# Refining a minibinder against a Georgenia Hsp90 activator homologue

The starting design is a 63-residue minibinder that lays two helices against a largely helical patch of its target, the Activator of Hsp90 ATPase homologue 1/2-like C-terminal domain-containing protein from Georgenia. All structures and binding outcomes here are predicted by computation, not measured in a laboratory.

The target sequence, which may be one domain of the protein: MTGYEATVSTDVAALPHTVWTALTTPELAGTYMFGATVESTFEPGGAITFAGTWEGRPYEDHGTILDADEPHLLRYTHLSSRGEPETPENRHTLTFTLEEIPDGTRVTLVQDNNPTAEAAEHSRQNWERVLEALRVTAERLGG

The starting binder sequence: NPNAGKTPKERAEDKYQAQLKIVFRKYLIMKKKYRALGRKSPELKKILKALQKKMKILILLMD

Predicted complex (target, then binder):
């Protein structure tokens, strides 16, 4: 049983290695992850954690790096903080693909395992805001 | 005329951008060294973290 996918793309006026740096440098993650603290070595098999505060309450989300083929492919899992054990049904896989194009990099994000088309569209809108902020960060690095 | 057509805000952003380019280049060089040493150098790890913080600060100053 596959869920619905959320897919979003943006074109970034920076080289793939610059976008990769913005995407995978923990101190920069707050500039595009709504102020979250991100920690990871970004090595396959390693952990990735997202920590912050939402509506005055701390949260911590967890995942595993599946692929980190610099500067083109980052895949990791993400389990939202709802107190549920990790299962295939409540785990999302995030796939970032960085494709060189004539004027920079096309970044495509796919998030799987959304339970409905409406949930997938909500996720797409949230990730669209993240990708726009990532674009700004990367273009500042590469400018 | 380096100021032609630019506001004071745009001139400040140009200065931060130039600084950010330098810091980013240093970061990439040091990251390459750190990886070549098997990610085992505590000294390079501290340098990388400091450079990451500088990049963050410079980016935020351009907001």
């Amino acid at each position: 049983m596959t869920g619905y996918e959320a897919t979003v793309s943006t074109d970034v006026a920076a080289l793939p290695h610059t976008v990769w740096t913005a995407l995978t440098t923990p101190e920069l993650a707050g500039t595009y992850m709504f102020g979250a603290t991100v920690e990871s070595t970004f090595e396959p098999g390693g952990a990735i954690t997202f920590a912050g505060t939402w509506e005055g309450r701390p949260y911590e989300d967890h995942g595993t790096i599946l692929d980190a083929d610099e500067p083109h492919l980052l895949r990791y899992t993400h389990l939202s903080s709802r107190g549920e054990p990790e299962t295939p049904e409540n785990r999302h896989t995030l796939t970032f693909t960085l494709e060189e194009i004539p004027d920079g990099t096309r970044v495509t994000l796919v998030q799987d395992n959304n339970p409905t088309a409406e949930a997938a569209e909500h996720s797409r809108q949230n990730w669209e805001r993240v990708l726009e902020a990532l674009r700004v960060t990367a273009e500042r690095l590469g400018g | 005329n380096p100021n032609a057509g630019k506001t004071p805000k745009e001139r400040a952003e140009d200065k931060y951008q130039a600084q950010l380019k330098i810091v980013f280049r240093k970061y990439l060089i040091m990251k390459k060294k750190y990886r070549a040493l098997g990610r085992k150098s505590p000294e390079l790890k501290k340098i990388l973290k400091a450079l990451q913080k500088k990049m963050k600060i410079l980016i935020l100053l351009m907001d």

On the binder's first helix, L20, F24 and Y27 together cover target T18, T21, R140 and L141. Farther along, binder R35 and R39 pair with target E70 and E43. The second helix passes target T25 and E27 and ends beside target R140. Each step alters the working design, meaning the best one found so far.

## 1. Q52A+K56L+M62Q

On the second helix, binder Q52 rests against target T25 and E27, binder K56 grazes target E27 and L28, and binder M62 meets target R140 through packing and a backbone hydrogen bond. What does Q52A+K56L+M62Q do?

It gives a better predicted binder, which becomes the working design. A52 still touches target E27, L56 settles against target L28, and Q62 has no steady partner. Binder Y27 gains a hydrogen bond to target T25, while some packing elsewhere is lost. Setting leucine against leucine plausibly helps, though no single change can take the credit.

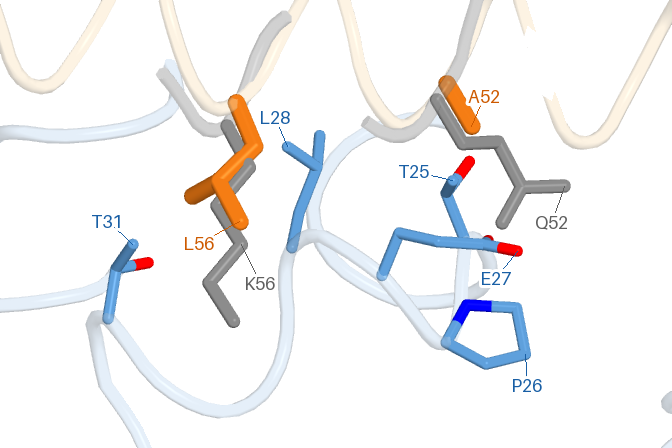
Q52A and K56L near target T25, E27 and L28, with old side chains gray, new ones orange and target residues blue. Only one of the repeated predictions is pictured each time, with dashes for its possible hydrogen bonds; the text counts only contacts that most of the models share.

## 2. R35K

Binder R35, on the first helix, forms a salt bridge with target E70. How does lysine compare in R35K?

The variant ranks about the same, so the working design keeps R35. Lysine makes the same bridge, suggesting that the positive charge matters more here than the group that carries it.

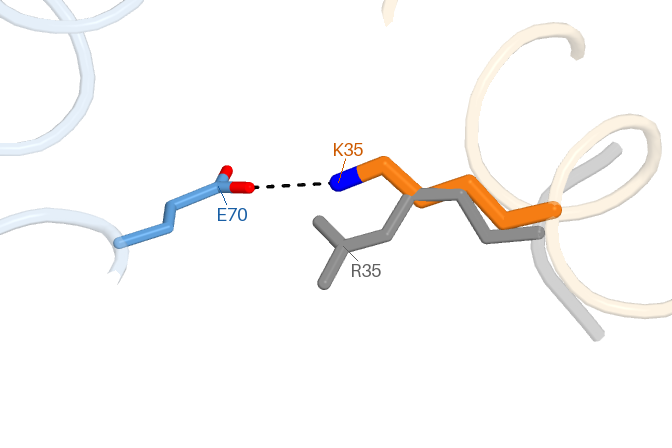
R35K beside target E70.

## 3. F24L+K31I+L56F

Binder F24 lies against target T18, T21 and L141, binder K31 pairs with target E70, and binder L56 touches target L28. What follows from F24L+K31I+L56F?

The design ranks far worse and is dropped. L24 reaches only target L141 and I31 has no lasting contact, although F56 spreads over target L28, G30 and T31. The wider contact at position 56 apparently cannot make up for a smaller side chain at 24, a lost salt bridge, or both.

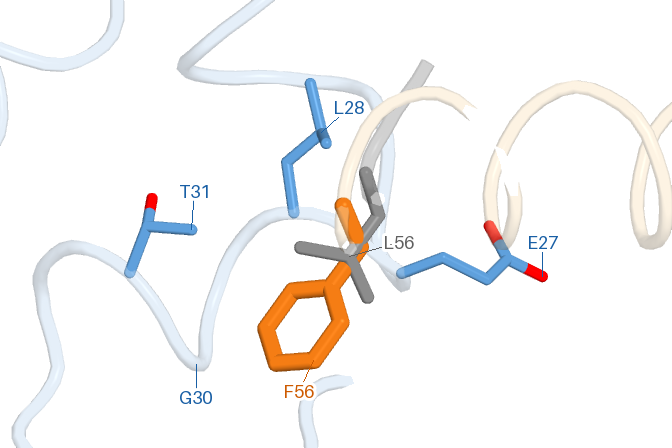
L56F among target E27, L28, G30 and T31.

## 4. Q17V+L60K

Binder Q17, on the first helix, hydrogen-bonds to the backbone of target R140, while binder L60, on the second, has no steady contact. Where does Q17V+L60K leave the design?

It ranks better, and both changes carry forward. Neither new side chain holds a contact with the target, but binder M55 now meets target L141 and binder Q62 meets target R140. The benefit may come from a small shift in how the helices sit, since the changed residues' own contacts do not explain it.

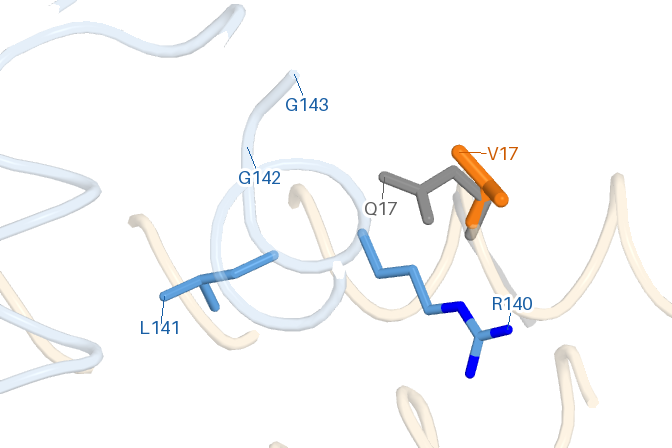
Q17V near target R140, L141, G142 and G143.

## 5. L28F+K31L+M55R

The binder's L28 only brushes target H17 and T21, its K31 bridges to target E70, and its M55 leans on target L141. How does L28F+K31L+M55R fare?

This is a far poorer predicted binder, and it is set aside. It has no reliable placement on the target, so its contacts cannot be read. Removing a salt bridge and putting a charge beside a nonpolar target leucine are both plausible costs, as is the added bulk of F28.

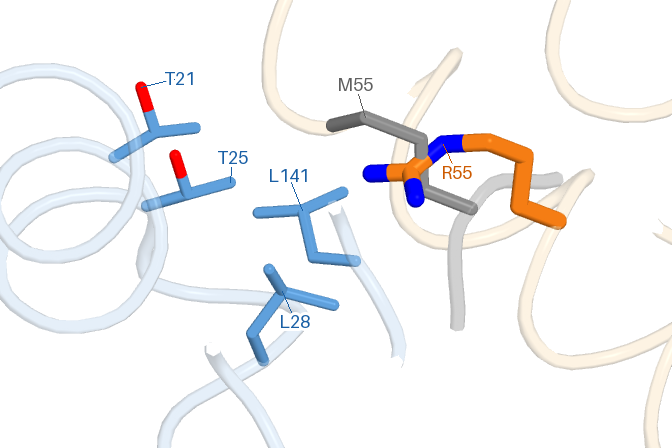
M55R overlaid on the working design's pose, near target T21, T25, L28 and L141.

## 6. R39N+K49E+A52E

R39, in a binder loop, forms a salt bridge with target E43. Binder K49 pairs with target E27, which binder A52 also touches. What is the effect of R39N+K49E+A52E?

The variant ranks far worse and is discarded. No dependable bound arrangement emerges. Charge is a likely cause, because the changes remove two positive partners of target glutamates and bring two negative side chains toward target E27.

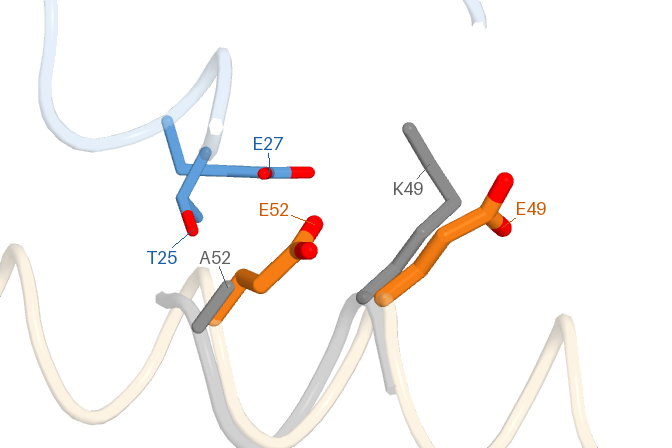
A52E and K49E overlaid on the working design's pose, near target T25 and E27.

## 7. F24H+L28N+L56I

Binder F24 covers target T18, T21 and L141, with the binder's L28 just reaching target H17 and T21. Binder L56 rests on the target's L28. What comes of F24H+L28N+L56I?

A far poorer predicted binder results, and the working design stands. The variant's position on the target is uncertain. Histidine keeps a ring but is smaller and more polar than phenylalanine, so it may suit the threonine methyl groups and leucine less well. The other two changes could also contribute.

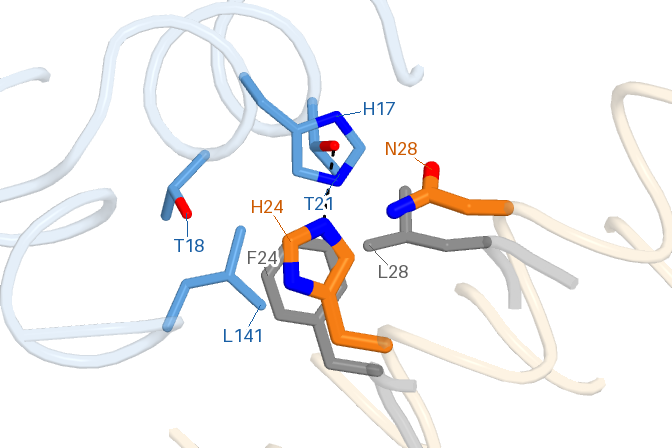
F24H and L28N near target H17, T18, T21 and L141.

## 8. M55F+L56V+D63T

Binder M55 and L56 touch target L141 and L28 respectively, and the binder's terminal D63 forms a salt bridge with target R140. How does M55F+L56V+D63T rank?

It ranks far worse and is not kept. F55 reaches target T25, L28 and L141, and V56 touches target E27 and L28. However, T63 only skims target R140, and binder I59 loses contact with target L28. The missing salt bridge may be responsible, or the new ring may displace its neighbours.

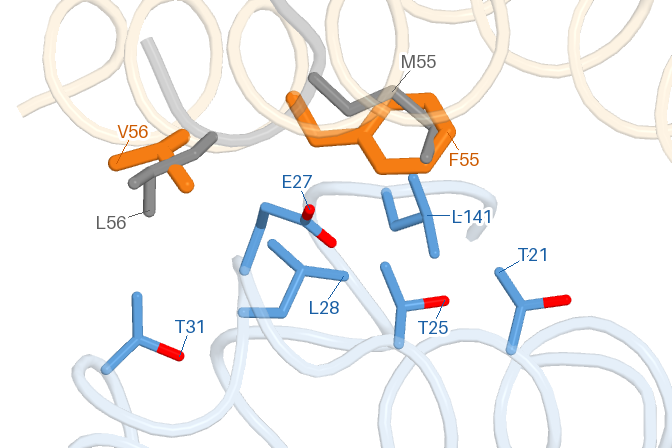
M55F and L56V facing target T25, E27, L28 and L141.

## 9. Y27K

On the first helix, binder Y27 lies against target T21 and hydrogen-bonds to target T25. What happens with Y27K?

This one change makes a far poorer predicted binder, so tyrosine stays. The variant cannot be placed with confidence. Tyrosine probably suits this site because it offers a rigid ring to one threonine and a hydrogen bond to the other, a combination that flexible, charged lysine would struggle to reproduce.

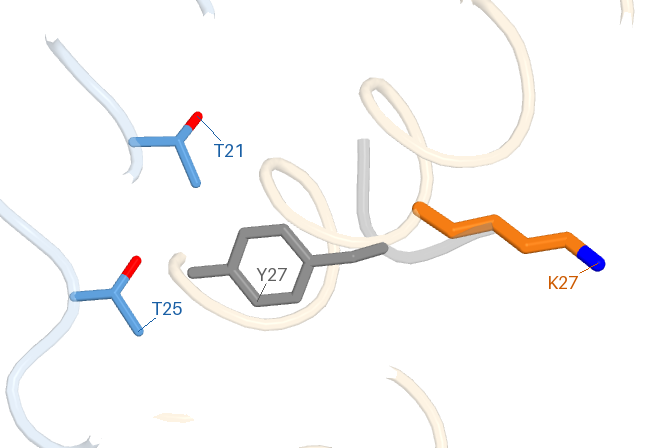
Y27K beside target T21 and T25.

## 10. L20F+K49Q

Binder L20, on the first helix, contacts target L141, while binder K49 pairs with target E27. What does L20F+K49Q bring?

The pair ranks far worse and is left behind. F20 touches target R140 and L141, and Q49 hardly reaches target E27. Meanwhile binder F24 loses target L141, and binder I59 loses target L28. The larger ring may disturb the surrounding packing, though its effect cannot be separated from the lost charge.

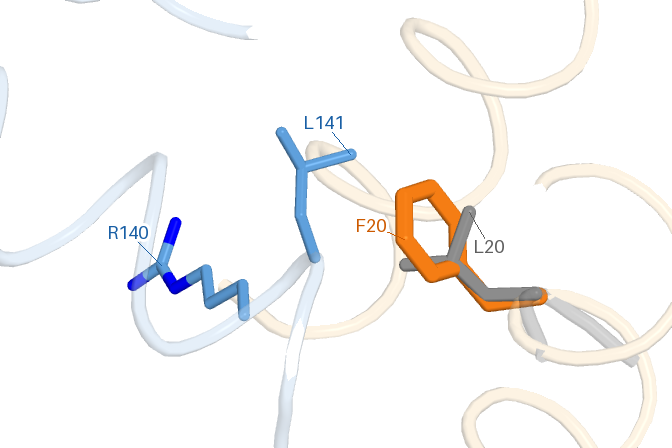
L20F beside target R140 and L141.

## 11. L20N+K31S+K53E

Binder L20 sits on target L141, binder K31 bridges to target E70, and binder K53 lightly touches target E27. How does the design respond to L20N+K31S+K53E?

It becomes a far poorer predicted binder, and the changes are dropped. With no trustworthy pose to inspect, each change remains a suspect: asparagine weakens nonpolar packing, serine cannot form the salt bridge, and glutamate may repel target E27.

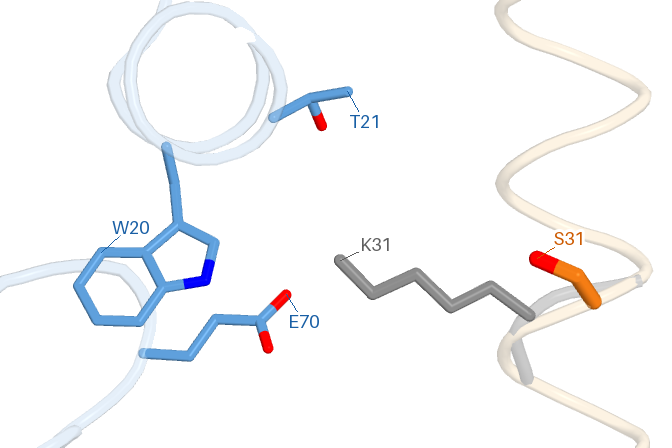
K31S overlaid on the working design's pose, near target W20, T21 and E70.

## 12. K32I

Binder K32 lies on the first helix without a steady target contact. What difference, if any, does K32I make?

The ranking is essentially unchanged, and the working design retains K32. Isoleucine finds no partner either, which is consistent with a position outside the interface.

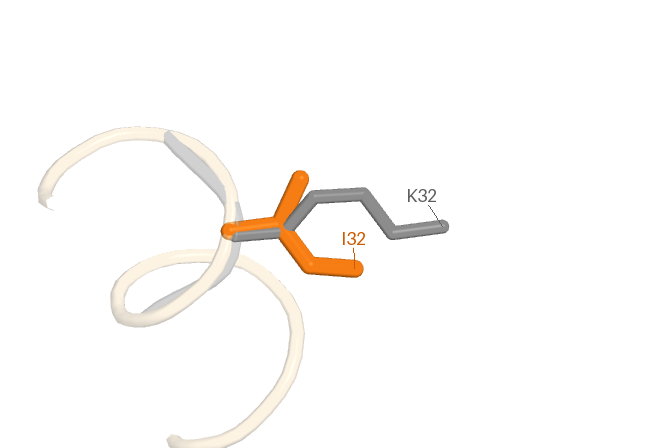
K32I, with no target residue close enough to draw.

## 13. A52M+D63A

Binder A52 touches target E27, and binder D63 pairs with target R140. What is the result of A52M+D63A?

The variant ranks far worse and is not adopted. M52 reaches target E27 and L28, while A63 holds no contact. Binder V17, L20 and K21 now touch target R140, but binder Y27 loses target T21 and T25, and binder R39 loses its packing against target E43. This pattern suggests that the binder shifts, pushed by the longer methionine or released by the missing salt bridge.

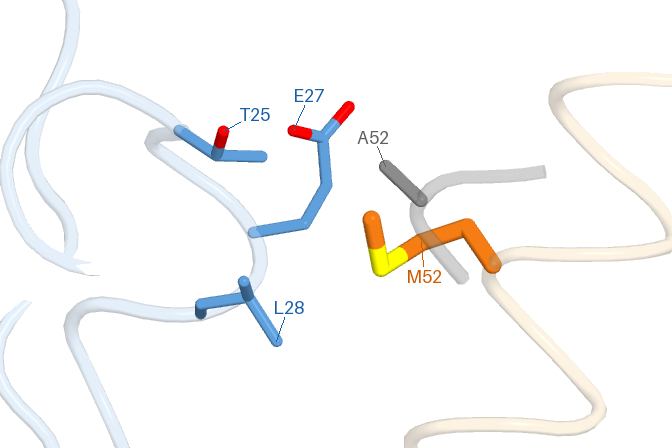
A52M near target T25, E27 and L28.

## 14. E13R

Binder E13, early in the first helix, makes no lasting contact with the target. What does reversing its charge with E13R do?

The result is a better predicted binder and the new working design. R13 has no steady contact either. Elsewhere, binder Q62 gains a hydrogen bond to the backbone of target R140, and binder K49 loses its bridge to target E27. Longer-range electrostatics or a subtle repositioning may be involved, but the contacts leave the cause open.

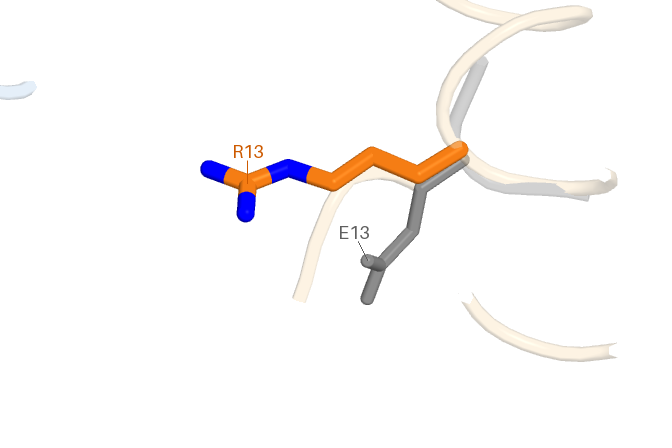
E13R, with no target residue near enough to show.

## 15. A52K

Binder A52 sets its methyl group against target E27. How does A52K, with its long, positive side chain, compare?

It ranks far worse, so alanine remains. No convincing bound pose is found. Although lysine could in principle pair with the glutamate, the likely obstacle is too little room where the helix passes the target.

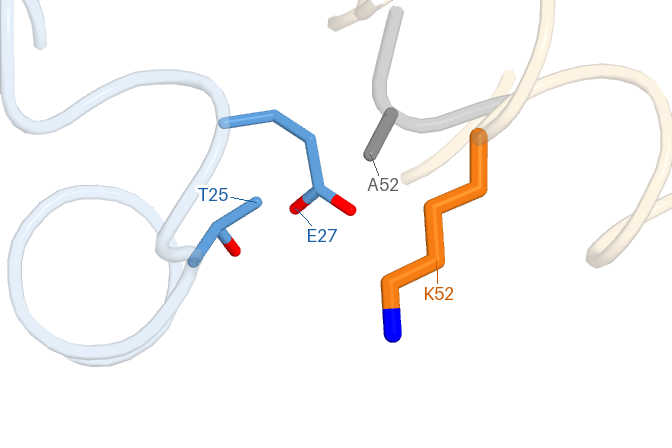
A52K beside target T25 and E27.

## 16. A52V

At the same contact between binder A52 and target E27, A52V adds two methyl groups and no charge. How does that play out?

Valine also gives a far poorer predicted binder and is not kept. It touches target T25 and E27, and binder Y27 loses its hydrogen bond to target T25. That bond is also absent in the designs with glutamine or methionine at position 52, suggesting that alanine leaves the space it needs.

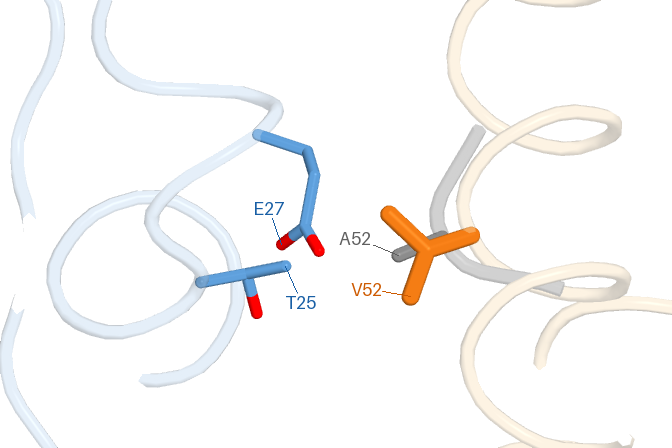
A52V next to target T25 and E27.

## 17. I59M

On the second helix, binder I59 nestles against target L28, R140 and L141. What happens when I59M makes this side chain unbranched?

The design ranks worse, and I59 stays. M59 keeps target L28 and L141 but trades target R140 for T137. Binder Q62 loses both its packing and its hydrogen bond with target R140, although binder K49 regains its bridge to target E27. Compact isoleucine probably seats this end of the helix better.

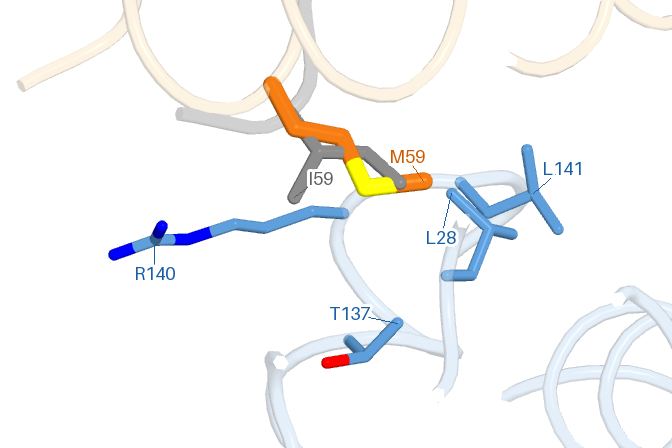
I59M among target L28, T137, R140 and L141.

## 18. F24L+R39K+Q62Y

Binder F24 spans target T18, T21 and L141, and binder R39 pairs with target E43. Binder Q62 lies against target R140 and hydrogen-bonds to its backbone. Where does F24L+R39K+Q62Y land?

It ranks far worse, leaving the working design in place. K39 and Y62 preserve their predecessors' contacts, and binder I59 adds a backbone hydrogen bond to target R140, but L24 touches only target T21. Losing the phenylalanine ring is the likeliest cause, in keeping with steps 3 and 7, although position 24 is never changed alone.

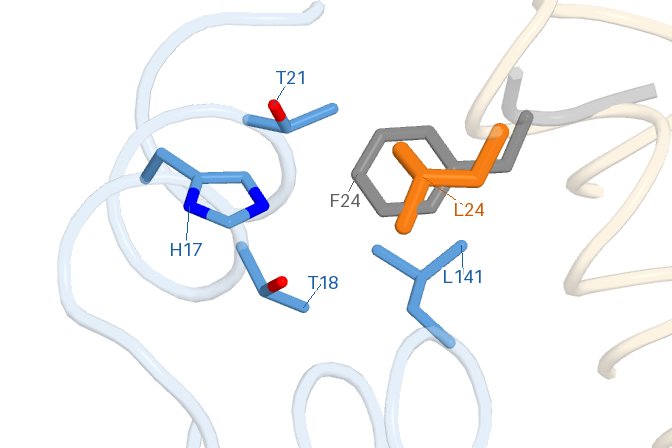
F24L near target H17, T18, T21 and L141.

## The resulting design and what the target favors

The best design overall is the one from step 14. It carries E13R+Q17V+Q52A+K56L+L60K+M62Q, ranks far better than the start and has a confidently predicted interface.

Its sequence: NPNAGKTPKERARDKYVAQLKIVFRKYLIMKKKYRALGRKSPELKKILKALAKKMLILIKLQD

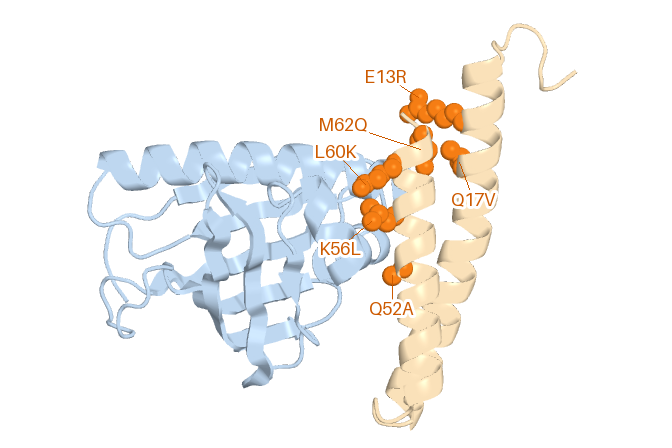
The whole final complex, with the target pale blue, the binder pale orange and side chains that differ from the start as orange spheres.

The predictions favor a largely nonpolar centre. On the binder's first helix, that means leucine at 20 against target L141, phenylalanine at 24 across target T18, T21 and L141, and tyrosine at 27 joining target T21 and T25. On the second, binder M55, L56 and I59 together cover target L28 and L141, while binder position 52 stays as small as alanine beside target E27. Single changes support binder Y27, A52 and I59 directly, whereas the evidence for the others comes from combinations.

Around that centre, the predictions favor complementary polar groups: positive side chains at binder 31 and 35 for target E70, another at binder 39 for target E43, and binder Q62 and D63 for the backbone and charge of target R140. They argue against a larger residue at binder 52, smaller or more polar replacements in the nonpolar centre, and probably negative charge near target E27. Above all, they disfavor bulk that gains contacts of its own while costing binder F24, Y27 or I59 theirs.